Lecture notes on an antibody designed against a DUF2187 domain-containing protein

The most distinctive residue at this site is a glutamate. It lies in a strand of the target and is the only glutamate the antibody touches, on a surface that also offers two lysines, several isoleucines and stretches of exposed backbone. An acid like this invites a positively charged or hydrogen-bonding partner. The target is a DUF2187 domain-containing protein from Eubacterium, and the binder is an antibody Fv with a heavy and a light chain. Nothing here was measured at the bench; the structures and the effects on binding alike are computational predictions.

Target sequence: MTMTEFDKLKIGDEVVLNGHCKRNAGVHCTVISIDGFNRTVDIQTVNNEPIYISCGNKTGIKTIWNTFSYQSINLA

Starting antibody, heavy then light: VH: QVQLKESGPGLVAPSQSLSITCTVSGFSLTKLHVHWVRQPPGKGLEWLGMMTARGYTVYNSALKSRLSISKDNSKSQVFLKMNSLQTDDTAMYYCASEDKDYDAYLEYWGQGTSVTVSS VL: DIVMTQSPSSLAMSVGQKVTMNCKSSQSLFASNRNKNMLAWYQQKPGQSPKLLIYFASTRYSGVPDRFIGSGSGTDFTLTISSVEAEDLADYFCQQYYKLPLTFGGGTKVEIK

The predicted pose of the binder on its target:
Amino acid sequence: MTMTEFDKLKIGDEVVLNGHCKRNAGVHCTVISIDGFNRTVDIQTVNNEPIYISCGNKTGIKTIWNTFSYQSINLA
Amino acid sequence: QVQLKESGPGLVAPSQSLSITCTVSGFSLTKLHVHWVRQPPGKGLEWLGMMTARGYTVYNSALKSRLSISKDNSKSQVFLKMNSLQTDDTAMYYCASEDKDYDAYLEYWGQGTSVTVSS
Amino acid sequence: DIVMTQSPSSLAMSVGQKVTMNCKSSQSLFASNRNKNMLAWYQQKPGQSPKLLIYFASTRYSGVPDRFIGSGSGTDFTLTISSVEAEDLADYFCQQYYKLPLTFGGGTKVEIK
Repeated sequence: MTMTEFDKLKIGDEVVLNGHCKRNAGVHCTVISIDGFNRTVDIQTVNNEPIYISCGNKTGIKTIWNTFSYQSINLA
Repeated sequence: QVQLKESGPGLVAPSQSLSITCTVSGFSLTKLHVHWVRQPPGKGLEWLGMMTARGYTVYNSALKSRLSISKDNSKSQVFLKMNSLQTDDTAMYYCASEDKDYDAYLEYWGQGTSVTVSS
Repeated sequence: DIVMTQSPSSLAMSVGQKVTMNCKSSQSLFASNRNKNMLAWYQQKPGQSPKLLIYFASTRYSGVPDRFIGSGSGTDFTLTISSVEAEDLADYFCQQYYKLPLTFGGGTKVEIK
């Protein structure tokens, strides 16, 4: 998302993981908390859809909660 | 003006399930986040979870295994279900709303519905 | 989870006196992207549901009398009633909305002597 969009983001908003991480791209998430200083967002996936904890790791470890840079998410 | 009203069973036996309906008027559920909050007698407030305007849920992790929140936009109703009730689940249960375009300060509250869990 | 701690737990005041109550959070509530402290205050009169008084730590909600003054930032917040009235008999709760889950302080009970 853009910096302007991030500055308006609030908890309860819906975001979508972008193609920055192909394995997780298109997964919808609810905003849980926002770190305005580091410009990161804690999310929970919609309907507990599993996502990979990292994009480059083949461990297969999945989660329903993670932290993303604003650059890795878009407004839904 | 948003108005909310809870309707619940009053008395529930231990180990049974609780179902409460929040009826919302004066605004579309598609524009509201609706929160569930409970208050044990003489105690403080505990957030249970929320139903987002788009129809998604976030639960308090301490209660997540026992909670289900759903809604019916056409009936303007939000539903709380809680399983495996115990006596310490005795409380006043509230639904409260915020406009999806604002922050999660709870602008409108229902009157609450009293739930007593007793054998 | 953000722990909210209120003090005192109760107090009793005569009409016209200044009431001060405190709310502390276990972490900063300042949302730097919003440039706001994500803290609300509620009034709960006996037998009633909570009623929003203040949001963003210091902004009075519509219809709230000027005697209700919110202040503070970061982790330390204060609700002041500049000249308490008989109708202010209530429990007062702070609430953070910096992150989910939403969490509330344990409350301050204000009694009128």

Residues were numbered sequentially along each chain. The glutamate is Glu14 of the target. In the starting model, heavy Arg54 formed a salt bridge with it and heavy Tyr56 packed against it. Heavy Val58 covered target Thr30 and Ile32, while light Leu100 covered Ile11 and Ile32. The backbones of heavy Lys100 and Tyr102 hydrogen-bonded to Lys10 of the target. Each trial below was compared with the parent sequence, meaning the best design up to that point.

Trial 1 was the swap R34D in CDR-L1 of the light chain. It ranked far lower than the parent sequence, which was kept. Light Arg34 had packed against target Lys8, and the position of the new aspartate was not predicted with confidence. Aspartate is much shorter, so lost packing may have contributed. Even so, that one contact does not account for so large a drop, particularly as an acid near a lysine might have looked attractive on charge alone.

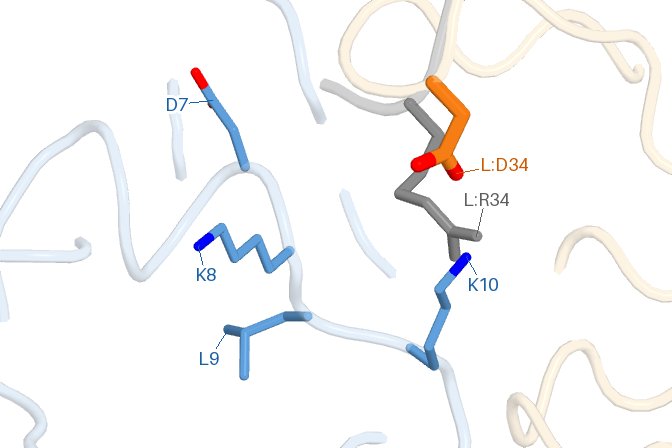
Light R34D, with the old side chain in gray, the new one in orange and the target's Asp7, Lys8, Leu9 and Lys10 in blue. The close-ups each come from a single predicted structure, whose polar contacts are dashed; the description keeps to bonds found in a majority of the models.

Trial 2 was the swap N33L, also in CDR-L1 of the light chain. Predicted binding was far weaker, and the parent sequence stayed as it was. The side chain of light Asn33 had hydrogen-bonded to the backbone of target Phe6 and Leu9. Leucine still packed against Phe6 and Gly36, and reached Asp7 as well, but it made neither hydrogen bond. The likely reason is polarity: a leucine side chain cannot hydrogen-bond, so the exposed backbone lost its partner.

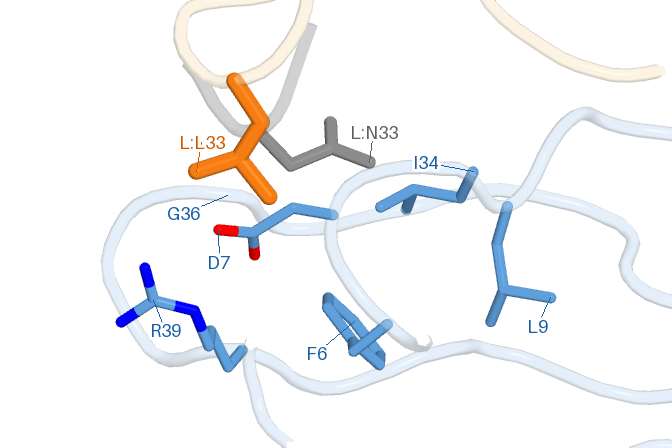
Light N33L, shown with the target's Phe6, Asp7, Leu9, Ile34, Gly36 and Arg39.

Trial 3 was the swap S32R, one position earlier in the light chain. Predicted binding was essentially unchanged, so the swap was not carried forward. Light Ser32 had used its side chain to hydrogen-bond to the backbone of target Gly36 and Phe37. Arginine gave up those bonds and packed against both residues instead. The larger side chain's extra packing may have paid for the lost hydrogen bonds.

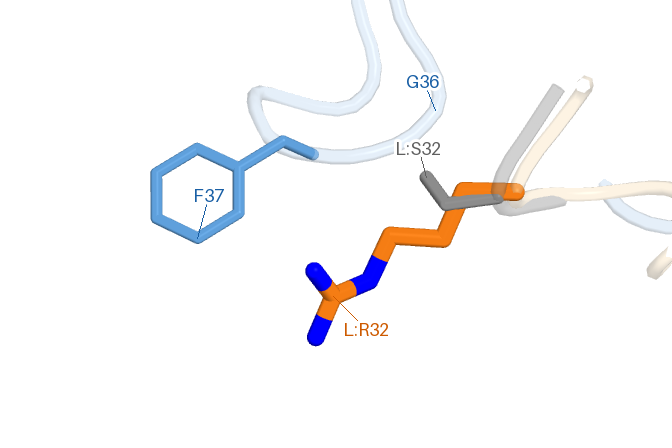
Light S32R, shown with the target's Gly36 and Phe37.

Trial 4 was the swap H33Y in CDR-H1 of the heavy chain. The variant was expected to be a stronger binder, and it became the new parent sequence. Heavy His33 had made one side-chain hydrogen bond, to the backbone of target Gly12. Tyrosine kept that bond and also packed against Gly12 and Glu14. Nearby, heavy Thr52 now packed against and hydrogen-bonded to Glu14, and the backbone of heavy Arg54 hydrogen-bonded to it too. The larger aromatic ring probably helped by covering more of this strand.

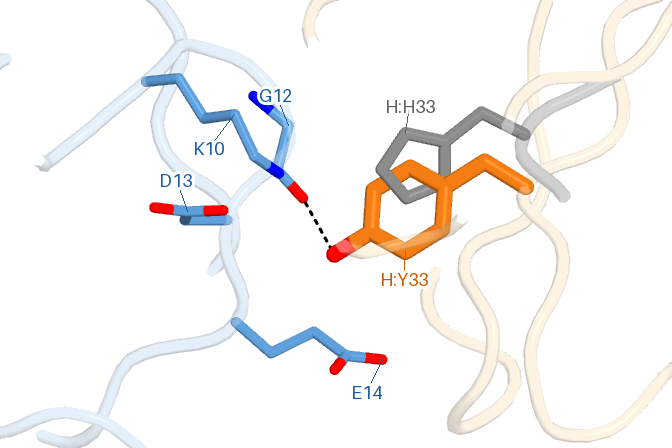
Heavy H33Y, shown with the target's Lys10, Gly12, Asp13 and Glu14.

Trial 5 was the swap Y102R in CDR-H3 of the heavy chain. It ranked higher, and the parent sequence now carried H33Y/Y102R. The backbone hydrogen bond from position 102 to target Lys10 was the same before and after. The changes lay elsewhere: heavy Glu98 gained a salt bridge with Lys10, and heavy Tyr33 turned its hydrogen bond from Gly12 to Asp13. Meanwhile the salt bridge between heavy Arg54 and Glu14 was lost, as was the packing of heavy Ala104 on Ile11. With gains and losses mixed, and no new contact from the arginine itself, the contacts do not explain the improvement.

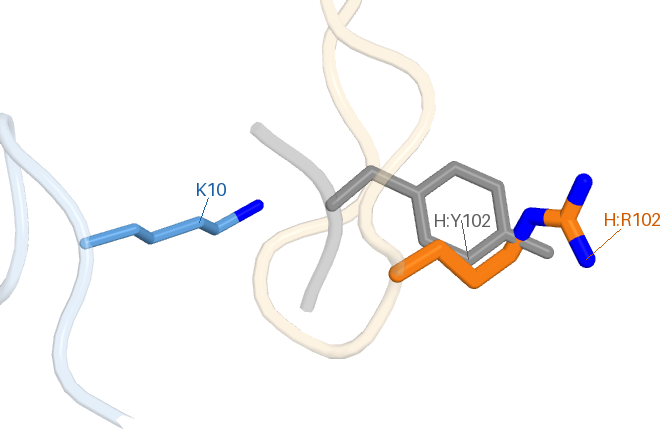
Heavy Y102R, shown with the target's Lys10.

Trial 6 was the swap Y33H in the heavy chain, which put histidine back at position 33 while keeping Arg102. Predicted binding was reduced, and the parent sequence kept its tyrosine. Heavy Tyr33 had packed against target Gly12, Asp13 and Glu14 and hydrogen-bonded to Asp13; histidine made only slight contact with Gly12. Heavy Thr52 also lost its contacts with Glu14. The salt bridge between heavy Arg54 and Glu14 returned, but evidently did not make up the difference. The smaller ring probably left too much of the strand uncovered, which agrees with trial 4.

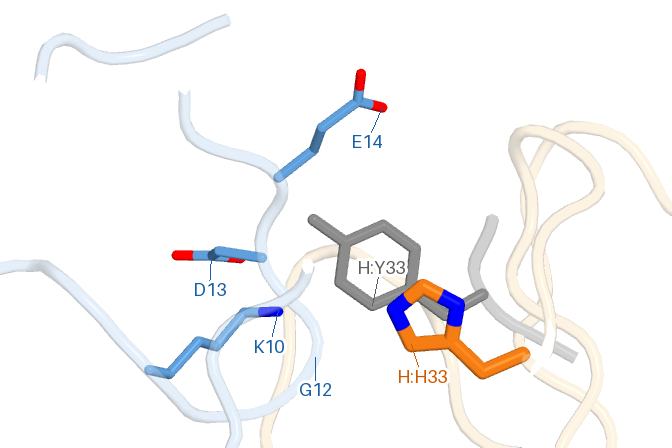
Heavy Y33H, shown with the target's Lys10, Gly12, Asp13 and Glu14.

Trial 7 was the swap L102V in CDR-L3 of the light chain. Predicted binding was about the same, and the parent sequence was retained. Both the old leucine and the new valine only grazed target Ile11, so trimming the side chain probably had little to disturb. Light Arg34 lost side-chain hydrogen bonds to the backbone of Asp7 and Lys8 in this model, with no visible cost in the ranking.

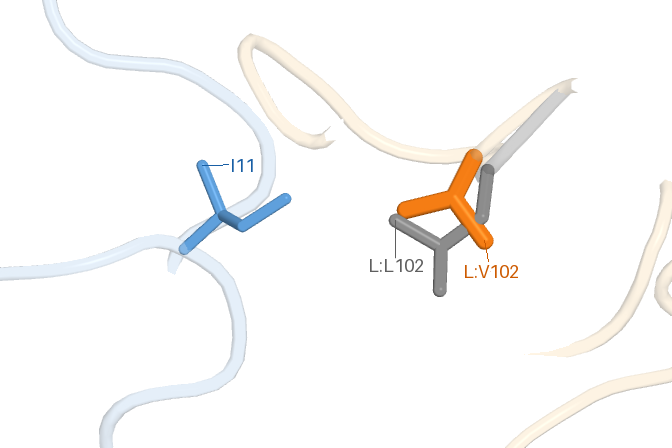
Light L102V, shown with the target's Ile11.

Trial 8 was the swap L102I at the same light-chain position. Again the predicted ranking hardly moved, and the swap was dropped. Isoleucine has the same number of atoms as leucine but a different branching, and it too made only marginal contact with target Ile11. One greasy side chain had replaced another at the margin of the interface, which probably explains the flat result.

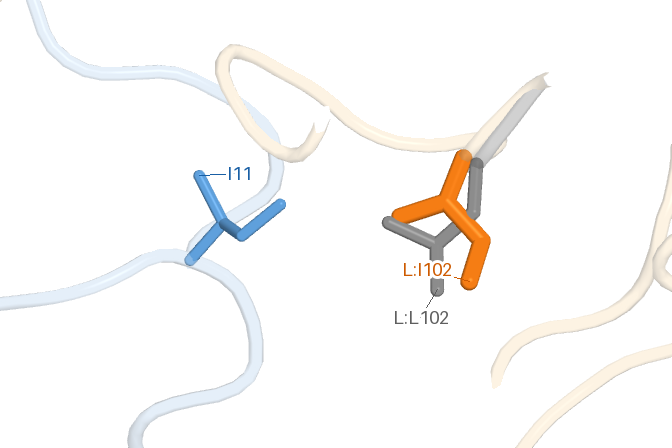
Light L102I, shown with the target's Ile11.

Trial 9 was the swap E98Q in CDR-H3 of the heavy chain. Predicted binding was improved, and the parent sequence became H33Y/Y102R/E98Q. On its face this is surprising, because heavy Glu98 had formed a salt bridge with target Lys10, while the uncharged glutamine made only faint contact with it. Other contacts shifted in return. Heavy Arg54 regained its salt bridge with Glu14, heavy Tyr33 went back to the backbone of Gly12, and heavy Asp103 packed against Lys10. These gains may have outweighed the lost charge pair, though the model cannot show which of them mattered.

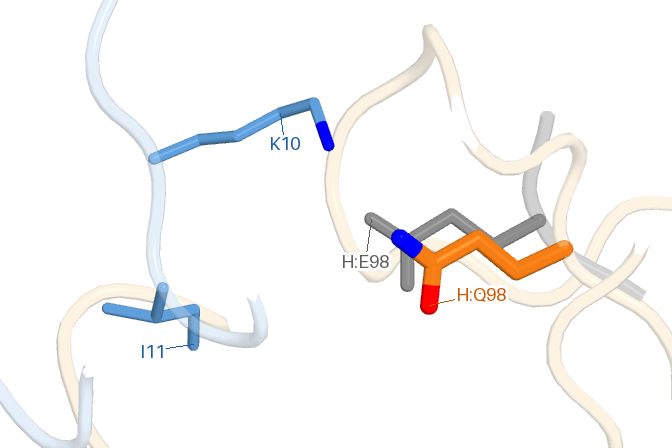
Heavy E98Q, shown with the target's Lys10 and Ile11.

Trial 10 was the swap D101L in CDR-H3 of the heavy chain. It ranked level with the parent sequence and was not adopted. Heavy Asp101 was close to target Lys10 but scarcely in contact with it, and leucine was no closer. Exchanging an acid for a greasy side chain probably mattered little because the position did so little at the interface.

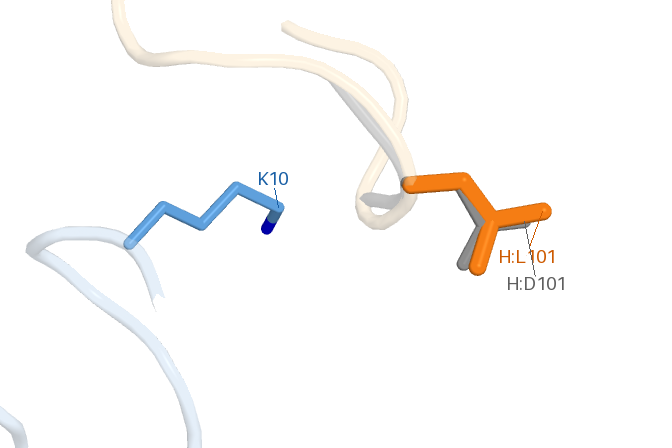
Heavy D101L, shown with the target's Lys10.

Trial 11 was the swap D101R, at the same heavy-chain position. Predicted binding was unchanged, and aspartate stayed in the parent sequence. This swap reversed the charge beside a lysine, which might be expected to cause repulsion. Yet arginine, like aspartate, had only marginal contact with target Lys10, so the charge was probably not held close enough to count.

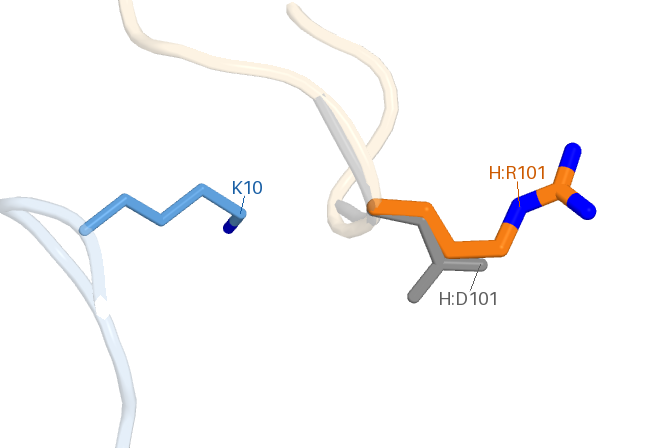
Heavy D101R, shown with the target's Lys10.

Trial 12 was the swap S32K in CDR-L1 of the light chain. The variant was expected to bind about as well as the parent sequence, which was left alone. Light Ser32 had packed against target Gly36 and hydrogen-bonded through its side chain to the backbone of Phe37. Lysine lost the hydrogen bond and packed against both residues. As with arginine in trial 3, added packing may have balanced the lost bond.

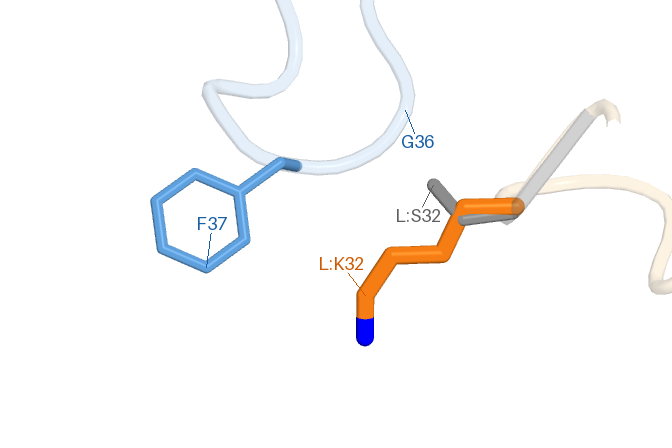
Light S32K, shown with the target's Gly36 and Phe37.

Trial 13 was the swap S32Y, again in the light chain. Its predicted ranking matched that of the parent sequence, and serine was kept. Tyrosine packed against target Gly36 and Phe37 without the hydrogen bond to Phe37, and neighboring light Asn33 now packed against Gly36 as well. An aromatic ring thus brought no predicted advantage here, perhaps because its packing merely replaced what the serine had supplied.

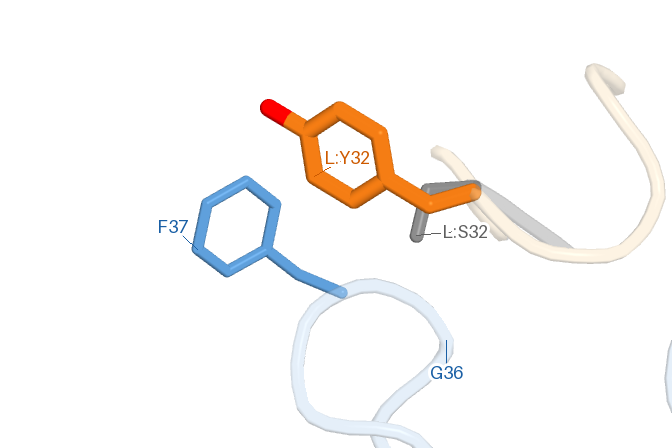
Light S32Y, shown with the target's Gly36 and Phe37.

Trial 14 was the swap D101K in CDR-H3 of the heavy chain. No change in predicted binding followed, and the parent sequence kept Asp101. Lysine made the same faint contact with target Lys10 as aspartate had. Two like charges would normally repel, but at this position the side chain probably engaged the target too weakly for that to show.

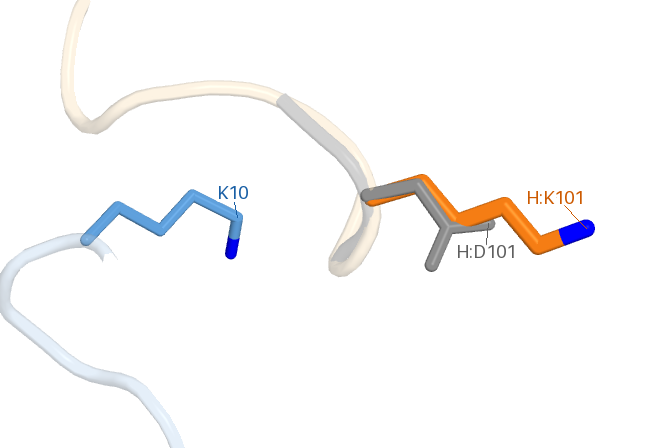
Heavy D101K, shown with the target's Lys10.

Trial 15 was the swap S32N in CDR-L1 of the light chain. Predicted binding was unchanged once more, and the swap was not taken up. Asparagine is polar and could in principle have hydrogen-bonded as serine did, but the model showed only packing against target Gly36 and Phe37. That packing probably offset the lost bond.

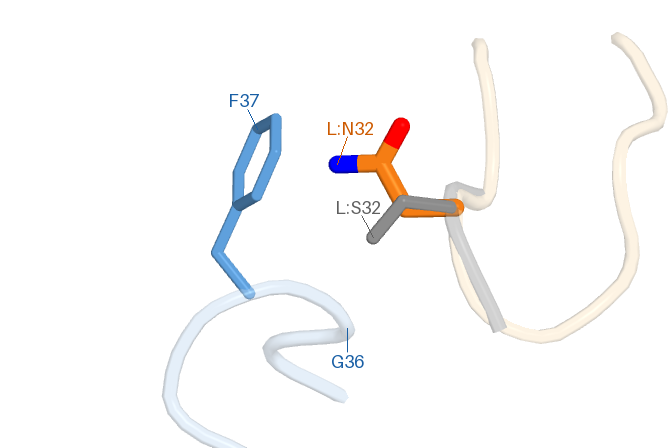
Light S32N, shown with the target's Gly36 and Phe37.

The best design overall was therefore the parent sequence set in trial 9, carrying H33Y/Y102R/E98Q in the heavy chain and an unchanged light chain. It was expected to be a far stronger binder than the starting antibody.

Final design, heavy then light: VH: QVQLKESGPGLVAPSQSLSITCTVSGFSLTKLYVHWVRQPPGKGLEWLGMMTARGYTVYNSALKSRLSISKDNSKSQVFLKMNSLQTDDTAMYYCASQDKDRDAYLEYWGQGTSVTVSS VL: DIVMTQSPSSLAMSVGQKVTMNCKSSQSLFASNRNKNMLAWYQQKPGQSPKLLIYFASTRYSGVPDRFIGSGSGTDFTLTISSVEAEDLADYFCQQYYKLPLTFGGGTKVEIK

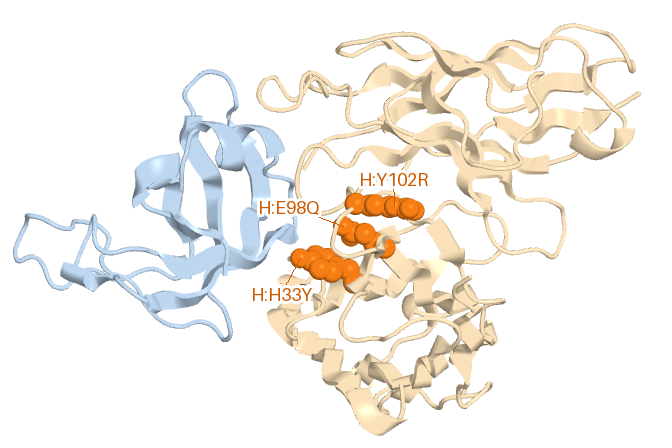
The whole final complex, with the target in pale blue, the binder in pale orange and the side chains that differ from the start as orange spheres.

What did this target want from a binder, as far as the predictions go? Around Glu14 they favored a tyrosine at heavy position 33, which outranked histidine in two different backgrounds. In the final model it worked beside heavy Thr52, Arg54 and Tyr56, which together gave the acid hydrogen bonds, a positive charge and packing. Those three neighbors were never swapped, so their importance is inferred from contacts alone.

At light position 33 the predictions favored a polar side chain able to hydrogen-bond to the backbone of Phe6 and Leu9, and leucine was the swap to avoid. At light position 34 they favored arginine over aspartate, for reasons the contacts only partly show. The greasy patch of Ile11 and Ile32 was covered by light Leu100, with heavy Val58 on Ile32 and heavy Ala104 on Ile11. These are sensible places to keep small or medium greasy side chains, though none was tested.

Near Lys10 the lesson is one of caution. Arginine was favored over tyrosine at heavy position 102, and neutral glutamine over glutamate at heavy position 98, even though the glutamate had a salt bridge to lose. A charge pair in a model is no guarantee of a better ranking. Finally, light positions 32 and 102 and heavy position 101 tolerated every swap tried, so the predictions favor spending effort elsewhere, or using those positions to tune other properties.